The target is a NIPSNAP family protein from Pseudoxanthomonas.

Target sequence: MKQTVEIRSYNLKPGSRERFGRIAAETVMPMLVRWGTEVVRHGASEHDQDSYFLIRAYANLEDRQQRQDAFYGSDEWKLGPRESVLELIESFTSLVLELDSATIAGLRGESKQEGEEQA

Starting antibody Fv, numbered sequentially along each chain: VH: EVQLEESGPELVKPGASVKISCKASGYTPVNYQDNWLRQKPGQGLEWIGWVDNAYDIYNEKFKDKATLTADTSSSIVYMHLSSLTSDDNAVYFCTRRVTFIGMLYWGEGTLLTVSS VL: DILMTQTPLSLPVSLGDQASISCRSSQSLLRSDGNNELEWYLQKPGQSPTLLIYKASNRASGVPDRFSGSGSGTDFTLKISRVEAEDLGVYYCFQTFTLRFTFGAGTKLEVK

Modelled complex:
């Protein structure tokens, strides 16, 4: 079974990644999930100090359009984090592709547990 | 192929507003920004701004003049120009910028004439 | 905003000549991945512009190989190895390094 996956890359203004990551983790990603978006993975990109990625999954291209239109058209986004996010972004781009369920599961990665070293 | 069809020429009075449309048809790449440009007679291209489903971004020169909106369900993008003067006389282009490439698809331009 | 300075503003040529157009940005357009966010466009008389070059050096589909883009950081060049009549018009450089894009003023390529 294949799903549509979006890999979004943000190029952030210098020095902005820590703040961007906090807004993403604390506000935007939970909001996306409440609005029905599958957030596969997000985080700092390893290739430099100012890049951040977001991976989202959808049933298909039509589902992606409908869910993105609902979220980005919402007052919760527009009157909430939109401006705070936009002010930190220098540019962004996305790849959109089809991946199977096993590949998507692999991309989610493992959650880090507190005290994982004790086991 | 993507086709961009702009609304036709506009003749308006000073102080009025106008809304120019750009309708996309055909195959559309899944990631794009719709851009608007101005070209005054005999002059170069000026970038006004771009819009997608999440953001509308403006050249500072135009932030109080232009408002860009997208209706993704109908595949139409609009540019609203306010408080028109003869300084706004120009051809206005819409163009779709495709991720990783650039502005590949272009409207024919909309001639705006503000009569004095 | 990023300022884009093109030189020359007017470039008279004889057909068959080589032409060279310069574009300079007020800050680097180079990404950490090695790509430069610089594009070149041609607007022929009475027509909409068309994309020639993206990422500073990649020719768009259908663009003849007599067009070449080069440069990195803040200095970029478009070269036409043998100018043909269909190449006449105004050439623009354009940056997309930031969310607010910028055109250069244009270089008019015309027969002398």
């Amino acid at each position: 079974m294949k799903q549509t996956v979006e890999i979004r890359s943000y190029n952030l203004k210098p020095g902005s990644r820590e703040r961007f990551g906090r807004i993403a983790a604390e506000t935007v990603m939970p909001m996306l999930v409440r609005w029905g978006t599958e957030v596969v993975r997000h985080g700092a990109s390893e290739h430099d100090q100012d890049s951040y990625f977001l991976i989202r999954a959808y049933a298909n291209l039509e589902d992606r359009q409908q869910r993105q239109d609902a979220f980005y058209g919402s007052d919760e986004w527009k009157l909430g984090p939109r401006e705070s996010v936009l002010e930190l972004i220098e540019s962004f781009t996305s790849l959109v592709l089809e991946l199977d369920s096993a590949t998507i599961a692999g991309l989610r990665g493992e959650s880090k547990q507190e005290g994982e070293e004790q086991a | 192929e993507v086709q961009l069809e702009e609304s036709g020429p506009e003749l308006v009075k000073p102080g009025a507003s106008v809304k120019i449309s750009c309708k996309a048809s055909g195959y559309t790449p899944v990631n794009y920004q719709d851009n608007w440009l101005r070209q005054k007679p005999g002059q170069g291209l000026e970038w006004i701004g771009w819009v997608d489903n999440a953001y509308d971004i403006y050249n500072e020169k135009f932030k109080d003049k232009a408002t860009l909106t997208a209706d993704t369900s109908s595949s139409i993008v609009y540019m609203h120009l306010s408080s028109l003067t003869s300084d706004d006389n120009a051809v206005y282009f819409c163009t779709r910028r495709v991720t990783f490439i650039g502005m590949l698809y272009w409207g024919e331009g909309t001639l705006l004439t503000v009569s004095s | 905003d990023i300022l884009m300075t093109q030189t020359p503003l007017s470039l008279p040529v004889s057909l068959g000549d080589q032409a060279s157009i310069s574009c300079r940005s007020s800050q680097s357009l180079l990404r950490s991945d090695g790509n430069n966010e610089l594009e070149w466009y041609l607007q022929k008389p009475g027509q909409s512009p068309t994309l020639l070059i993206y990422k500073a050096s990649n020719r768009a589909s259908g663009v003849p190989d007599r067009f070449s883009g080069s440069g990195s950081g803040t200095d970029f060049t478009l070269k036409i190895s043998r100018v043909e009549a269909e190449d006449l018009g105004v050439y623009y450089c354009f940056q997309t390094f930031t969310l607010r894009f910028t055109f250069g003023a244009g270089t008019k390529l015309e027969v002398k």

Every structure and binding outcome here comes from computation, not experiment.

## Heavy-chain N31S/D52G, light-chain S32R

Say we engineer these mutations into the binder: gain, loss, or no real change? A large predicted loss.

Originally, heavy-chain N31 in CDR-H1 hydrogen-bonds to target R64 and the S94 backbone, while D52 in CDR-H2 grazes target F92. Light-chain S32 in CDR-L1 hydrogen-bonds to target H47 and D48. The mutant cannot be placed reliably, and no single mutation can be blamed.

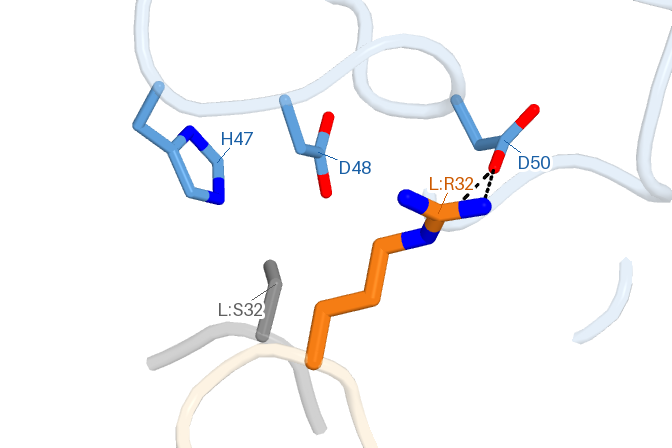
Light-chain S32R near target H47, D48 and D50, with the old side chain gray, the new one orange and target residues blue. Only one of the repeated predictions is pictured each time, with dashes for its possible hydrogen bonds; the description keeps to bonds found in a majority of the models.

## Heavy-chain Q33W/A54Y/T99Y

Assume we introduce these aromatics. Is binding predicted to drop? Yes, sharply.

The original residues lie by target F92, Y72 and T93, respectively. The mutant docks differently: W33 meets target W35, Y54 meets G73, and Y99 meets R34 and W35. The added bulk may not fit the original arrangement.

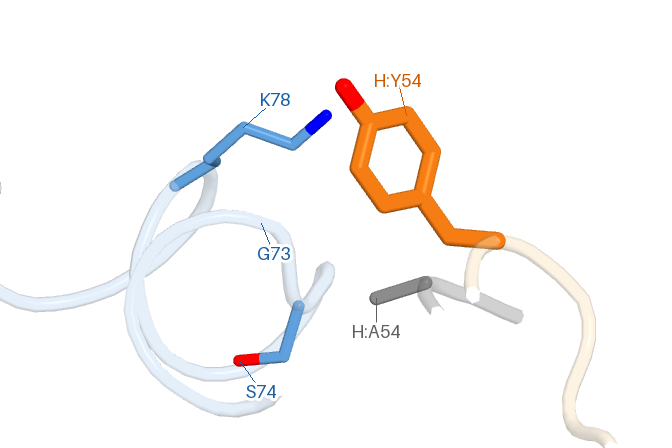
Heavy-chain A54Y near target G73, S74 and K78, with the old binder overlaid on the new pose.

## Light-chain R31H/S32K/F97Y

Does this trio cost us anything? Yes, predicted binding falls a long way.

Light-chain R31 had a salt bridge to target E90 and a hydrogen bond to S91, with F97 in CDR-L3 also resting against E90. No dependable pose emerges. Histidine is shorter than arginine and mostly uncharged, making R31H a suspect, though it isn't tested alone.

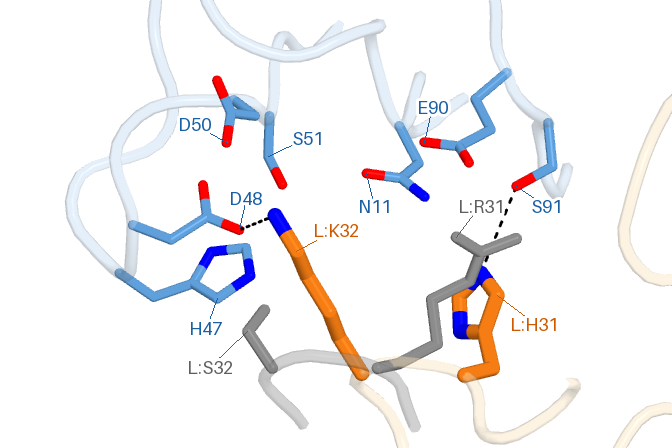
Light-chain S32K and R31H near target N11, D48, D50, E90 and S91.

## Heavy-chain A54E, light-chain F97K

Is this version a better binder than the running best? Yes, it is predicted to be, and both mutations carry forward.

Heavy-chain A54 touched target Y72 and made a backbone hydrogen bond to R82. Glutamate still lies against Y72, but also hydrogen-bonds to it and forms a salt bridge with target R8. Light-chain K97 only brushes target E90 and S91, and heavy-chain V30 loses its backbone bond to target R64. The new charge pair plausibly drives the gain, although the two mutations aren't separated.

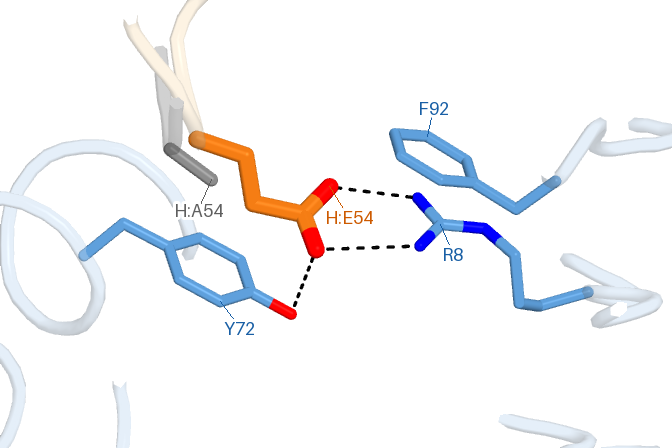
Heavy-chain A54E with target R8, Y72 and F92.

## Light-chain T96V

Does T96V help or harm predicted binding? Neither, really, so the running best stands.

Neither threonine nor the similarly sized valine holds a lasting target contact at this CDR-L3 position. Elsewhere, heavy-chain T72 settles against target Q65, to no clear benefit.

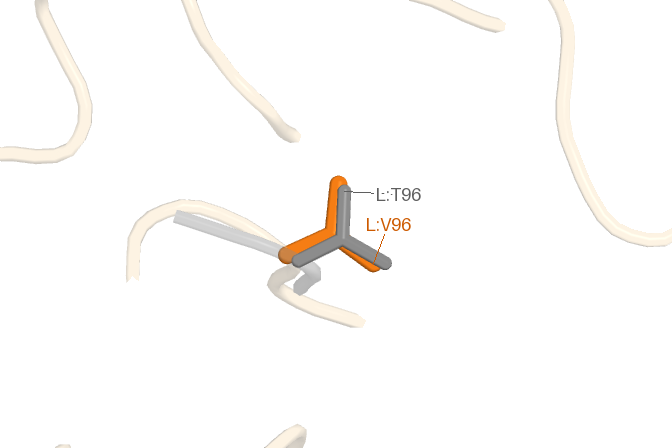
Light-chain T96V, with no target residue close enough to draw.

## Heavy-chain I57G

Consider I57G. Does it raise, lower, or preserve predicted binding? It lowers it greatly.

Heavy-chain I57 in CDR-H2 makes a hydrophobic contact with target L86. Glycine removes that side chain and may loosen the backbone, which could explain why the mutant finds no reliable pose.

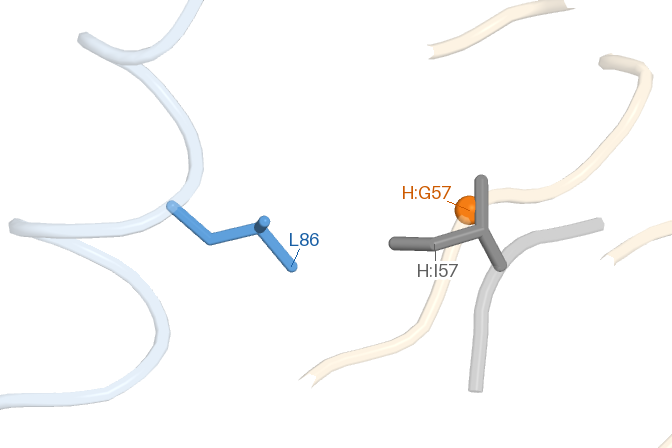
Heavy-chain I57G beside target L86.

## Heavy-chain E54L/D56E

Say we make both changes: gain, loss, or no real change? A steep predicted loss.

Heavy-chain E54 and D56 form salt bridges with target R8 and R82, respectively. Leucine cannot pair with a charge, while glutamate at 56 keeps the charge but lengthens its reach. Either could matter, and the mutant's placement is too uncertain to say which.

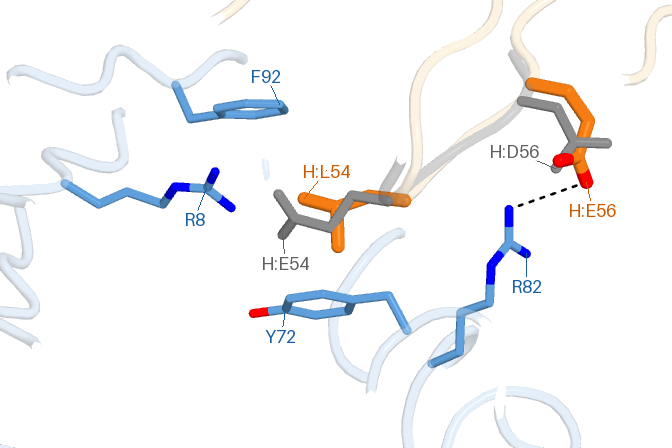
Heavy-chain E54L and D56E with target R8, Y72, R82 and F92.

## Heavy-chain I57W

Assume tryptophan goes in here. Is binding predicted to drop? Yes, by a wide margin.

Isoleucine's contact with target L86 gives way to an uncertain pose. Since glycine also fares badly, this spot seems to need a hydrophobic side chain of moderate size.

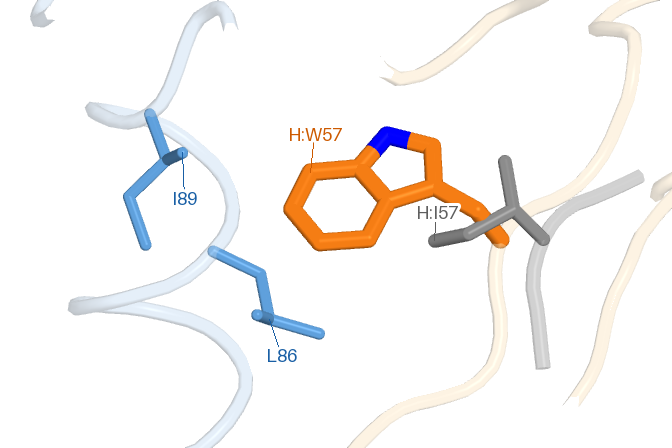
Heavy-chain I57W near target L86 and I89.

## Heavy-chain Y55R

Does Y55R cost us anything? Yes, a great deal of predicted binding.

Heavy-chain Y55 in CDR-H2 nestles among target W77, R82, L86 and F92. Arginine would put a positive charge in this largely hydrophobic patch, next to another arginine. That mismatch is a likely reason the model cannot settle on a complex.

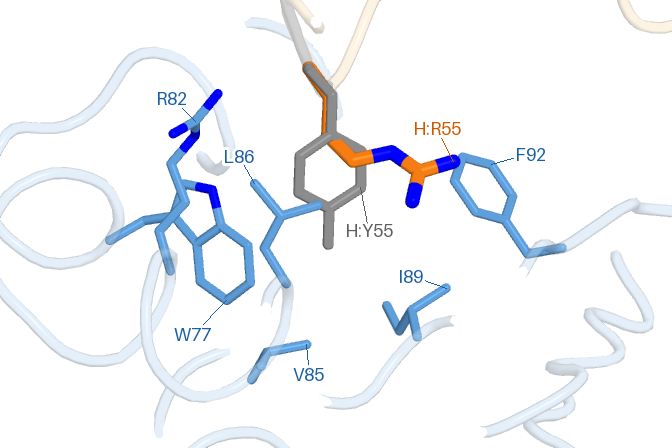
Heavy-chain Y55R overlaid on the earlier pose, among target W77, R82, L86 and F92.

## Heavy-chain F100G

Is the F100G version a better binder than the running best? Yes, by prediction, and it takes over.

Heavy-chain F100 in CDR-H3 leaned on target T93 and L95, whereas glycine keeps no steady contact. Meanwhile, heavy-chain V30 gains contact with target S94, and N31 with T93. Removing the ring may let CDR-H1 sit closer to this strand.

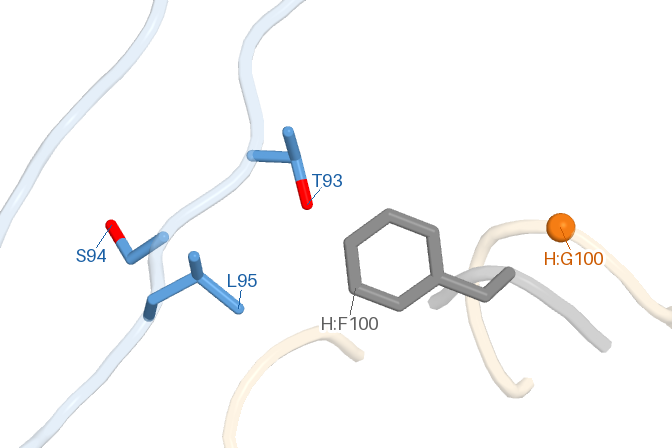
Heavy-chain F100G near target T93, S94 and L95.

## Light-chain R31F

Does R31F help or harm? It harms predicted binding badly.

Phenylalanine touches target N11 but gives up arginine's salt bridge to E90 and hydrogen bond to S91. The newly gained heavy-chain contacts with target S94 and T93 also disappear. Made alone, this mutation suggests that light-chain R31 anchors the interface.

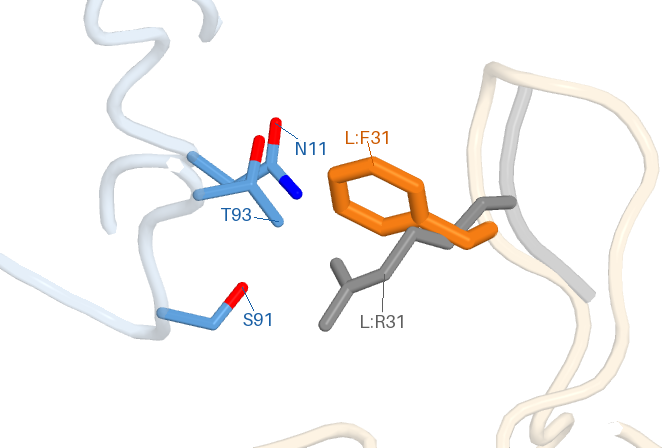
Light-chain R31F near target N11, S91 and T93, with the old binder overlaid on the new pose.

## Light-chain R31Y/L99V

Consider this pair. Does it raise, lower, or preserve predicted binding? It lowers it considerably.

Light-chain Y31 reaches target T93, again without the bonds to E90 and S91. In CDR-L3, V99 keeps leucine's backbone hydrogen bond to target E90 and its contact with F92, but no longer rests against I89 or E90. Losing the arginine may be enough to explain the drop, so valine's share is unclear.

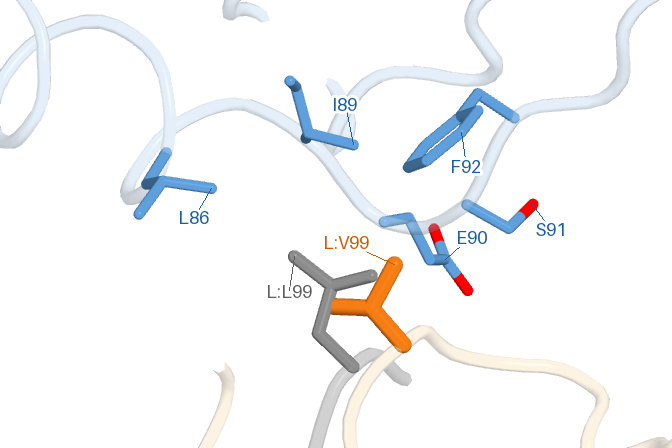
Light-chain L99V with target L86, I89, E90 and F92.

## Heavy-chain I101L, light-chain S32K/K97F

Say we engineer in all of these: gain, loss, or no real change? A predicted gain, and this mutant becomes the running best.

Light-chain S32 by now only skims target D48, while lysine forms salt bridges with D48 and D50. Restoring light-chain F97 trades a salt bridge that K97 had developed with target E90 for a packing contact. Heavy-chain position 101 has no steady target contact either way.

K32 is the likeliest contributor, though it isn't isolated. It appeared earlier in a poor mutant, but that one lacked light-chain R31.

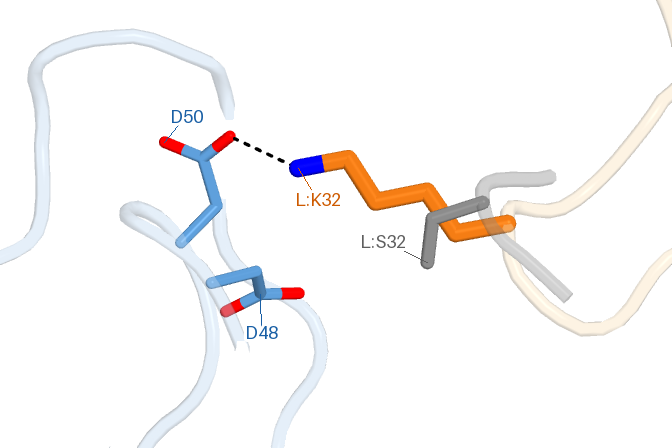
Light-chain S32K with target D48 and D50.

## Heavy-chain N31Y/E54Q, light-chain F97V

Assume these go in together. Is binding predicted to drop? Yes, heavily, so the running best stays.

Heavy-chain Y31 touches target F92 and S94 but lacks asparagine's hydrogen bond to the S94 backbone. Q54 reduces the salt bridge with target R8 to a hydrogen bond and no longer hydrogen-bonds to Y72. Light-chain V97 hardly reaches target E90, and light-chain R31 loses its salt bridge there. The damage may well be shared.

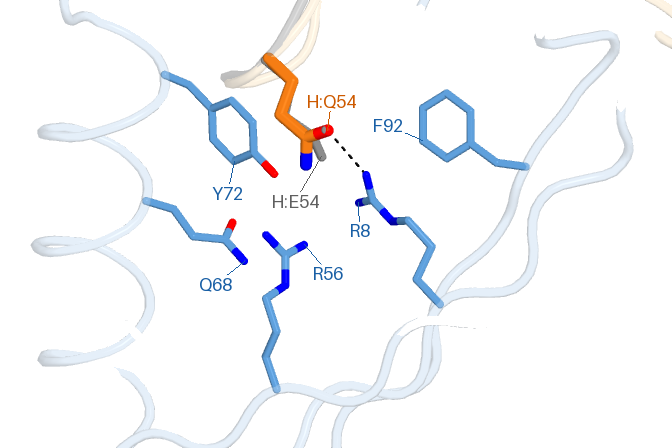
Heavy-chain E54Q with target R8, Q68, Y72 and F92.

## What this target wants

The overall best carries heavy-chain A54E/F100G/I101L and light-chain S32K, and is predicted to bind far better than the start.

Its sequence: VH: EVQLEESGPELVKPGASVKISCKASGYTPVNYQDNWLRQKPGQGLEWIGWVDNEYDIYNEKFKDKATLTADTSSSIVYMHLSSLTSDDNAVYFCTRRVTGLGMLYWGEGTLLTVSS VL: DILMTQTPLSLPVSLGDQASISCRSSQSLLRKDGNNELEWYLQKPGQSPTLLIYKASNRASGVPDRFSGSGSGTDFTLKISRVEAEDLGVYYCFQTFTLRFTFGAGTKLEVK

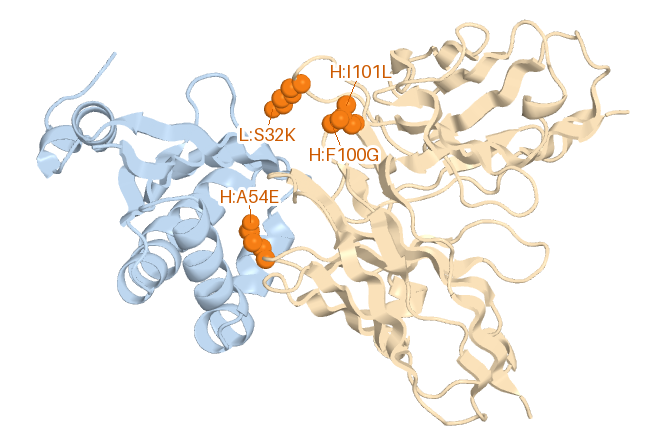
The final complex, target pale blue and binder pale orange, with side chains that differ from the start as orange spheres.

On the heavy chain, the predictions favor acidic residues at 54 and 56 facing target R8 and R82, tyrosine at 55 in the W77/L86/F92 patch, and isoleucine at 57 against L86. They also favor glycine over phenylalanine at 100, with V30 and N31 lying along the target strand around S94.

On the light chain, they favor arginine at 31 for target E90 and S91, lysine at 32 for D48 and D50, and leucine at 99 against I89 and F92.

Single mutations argue most clearly against an aromatic at light-chain 31, arginine at heavy-chain 55, and a tiny or bulky residue at heavy-chain 57. Removing the charge at heavy-chain 54 also looks risky, though it was only tried alongside other mutations.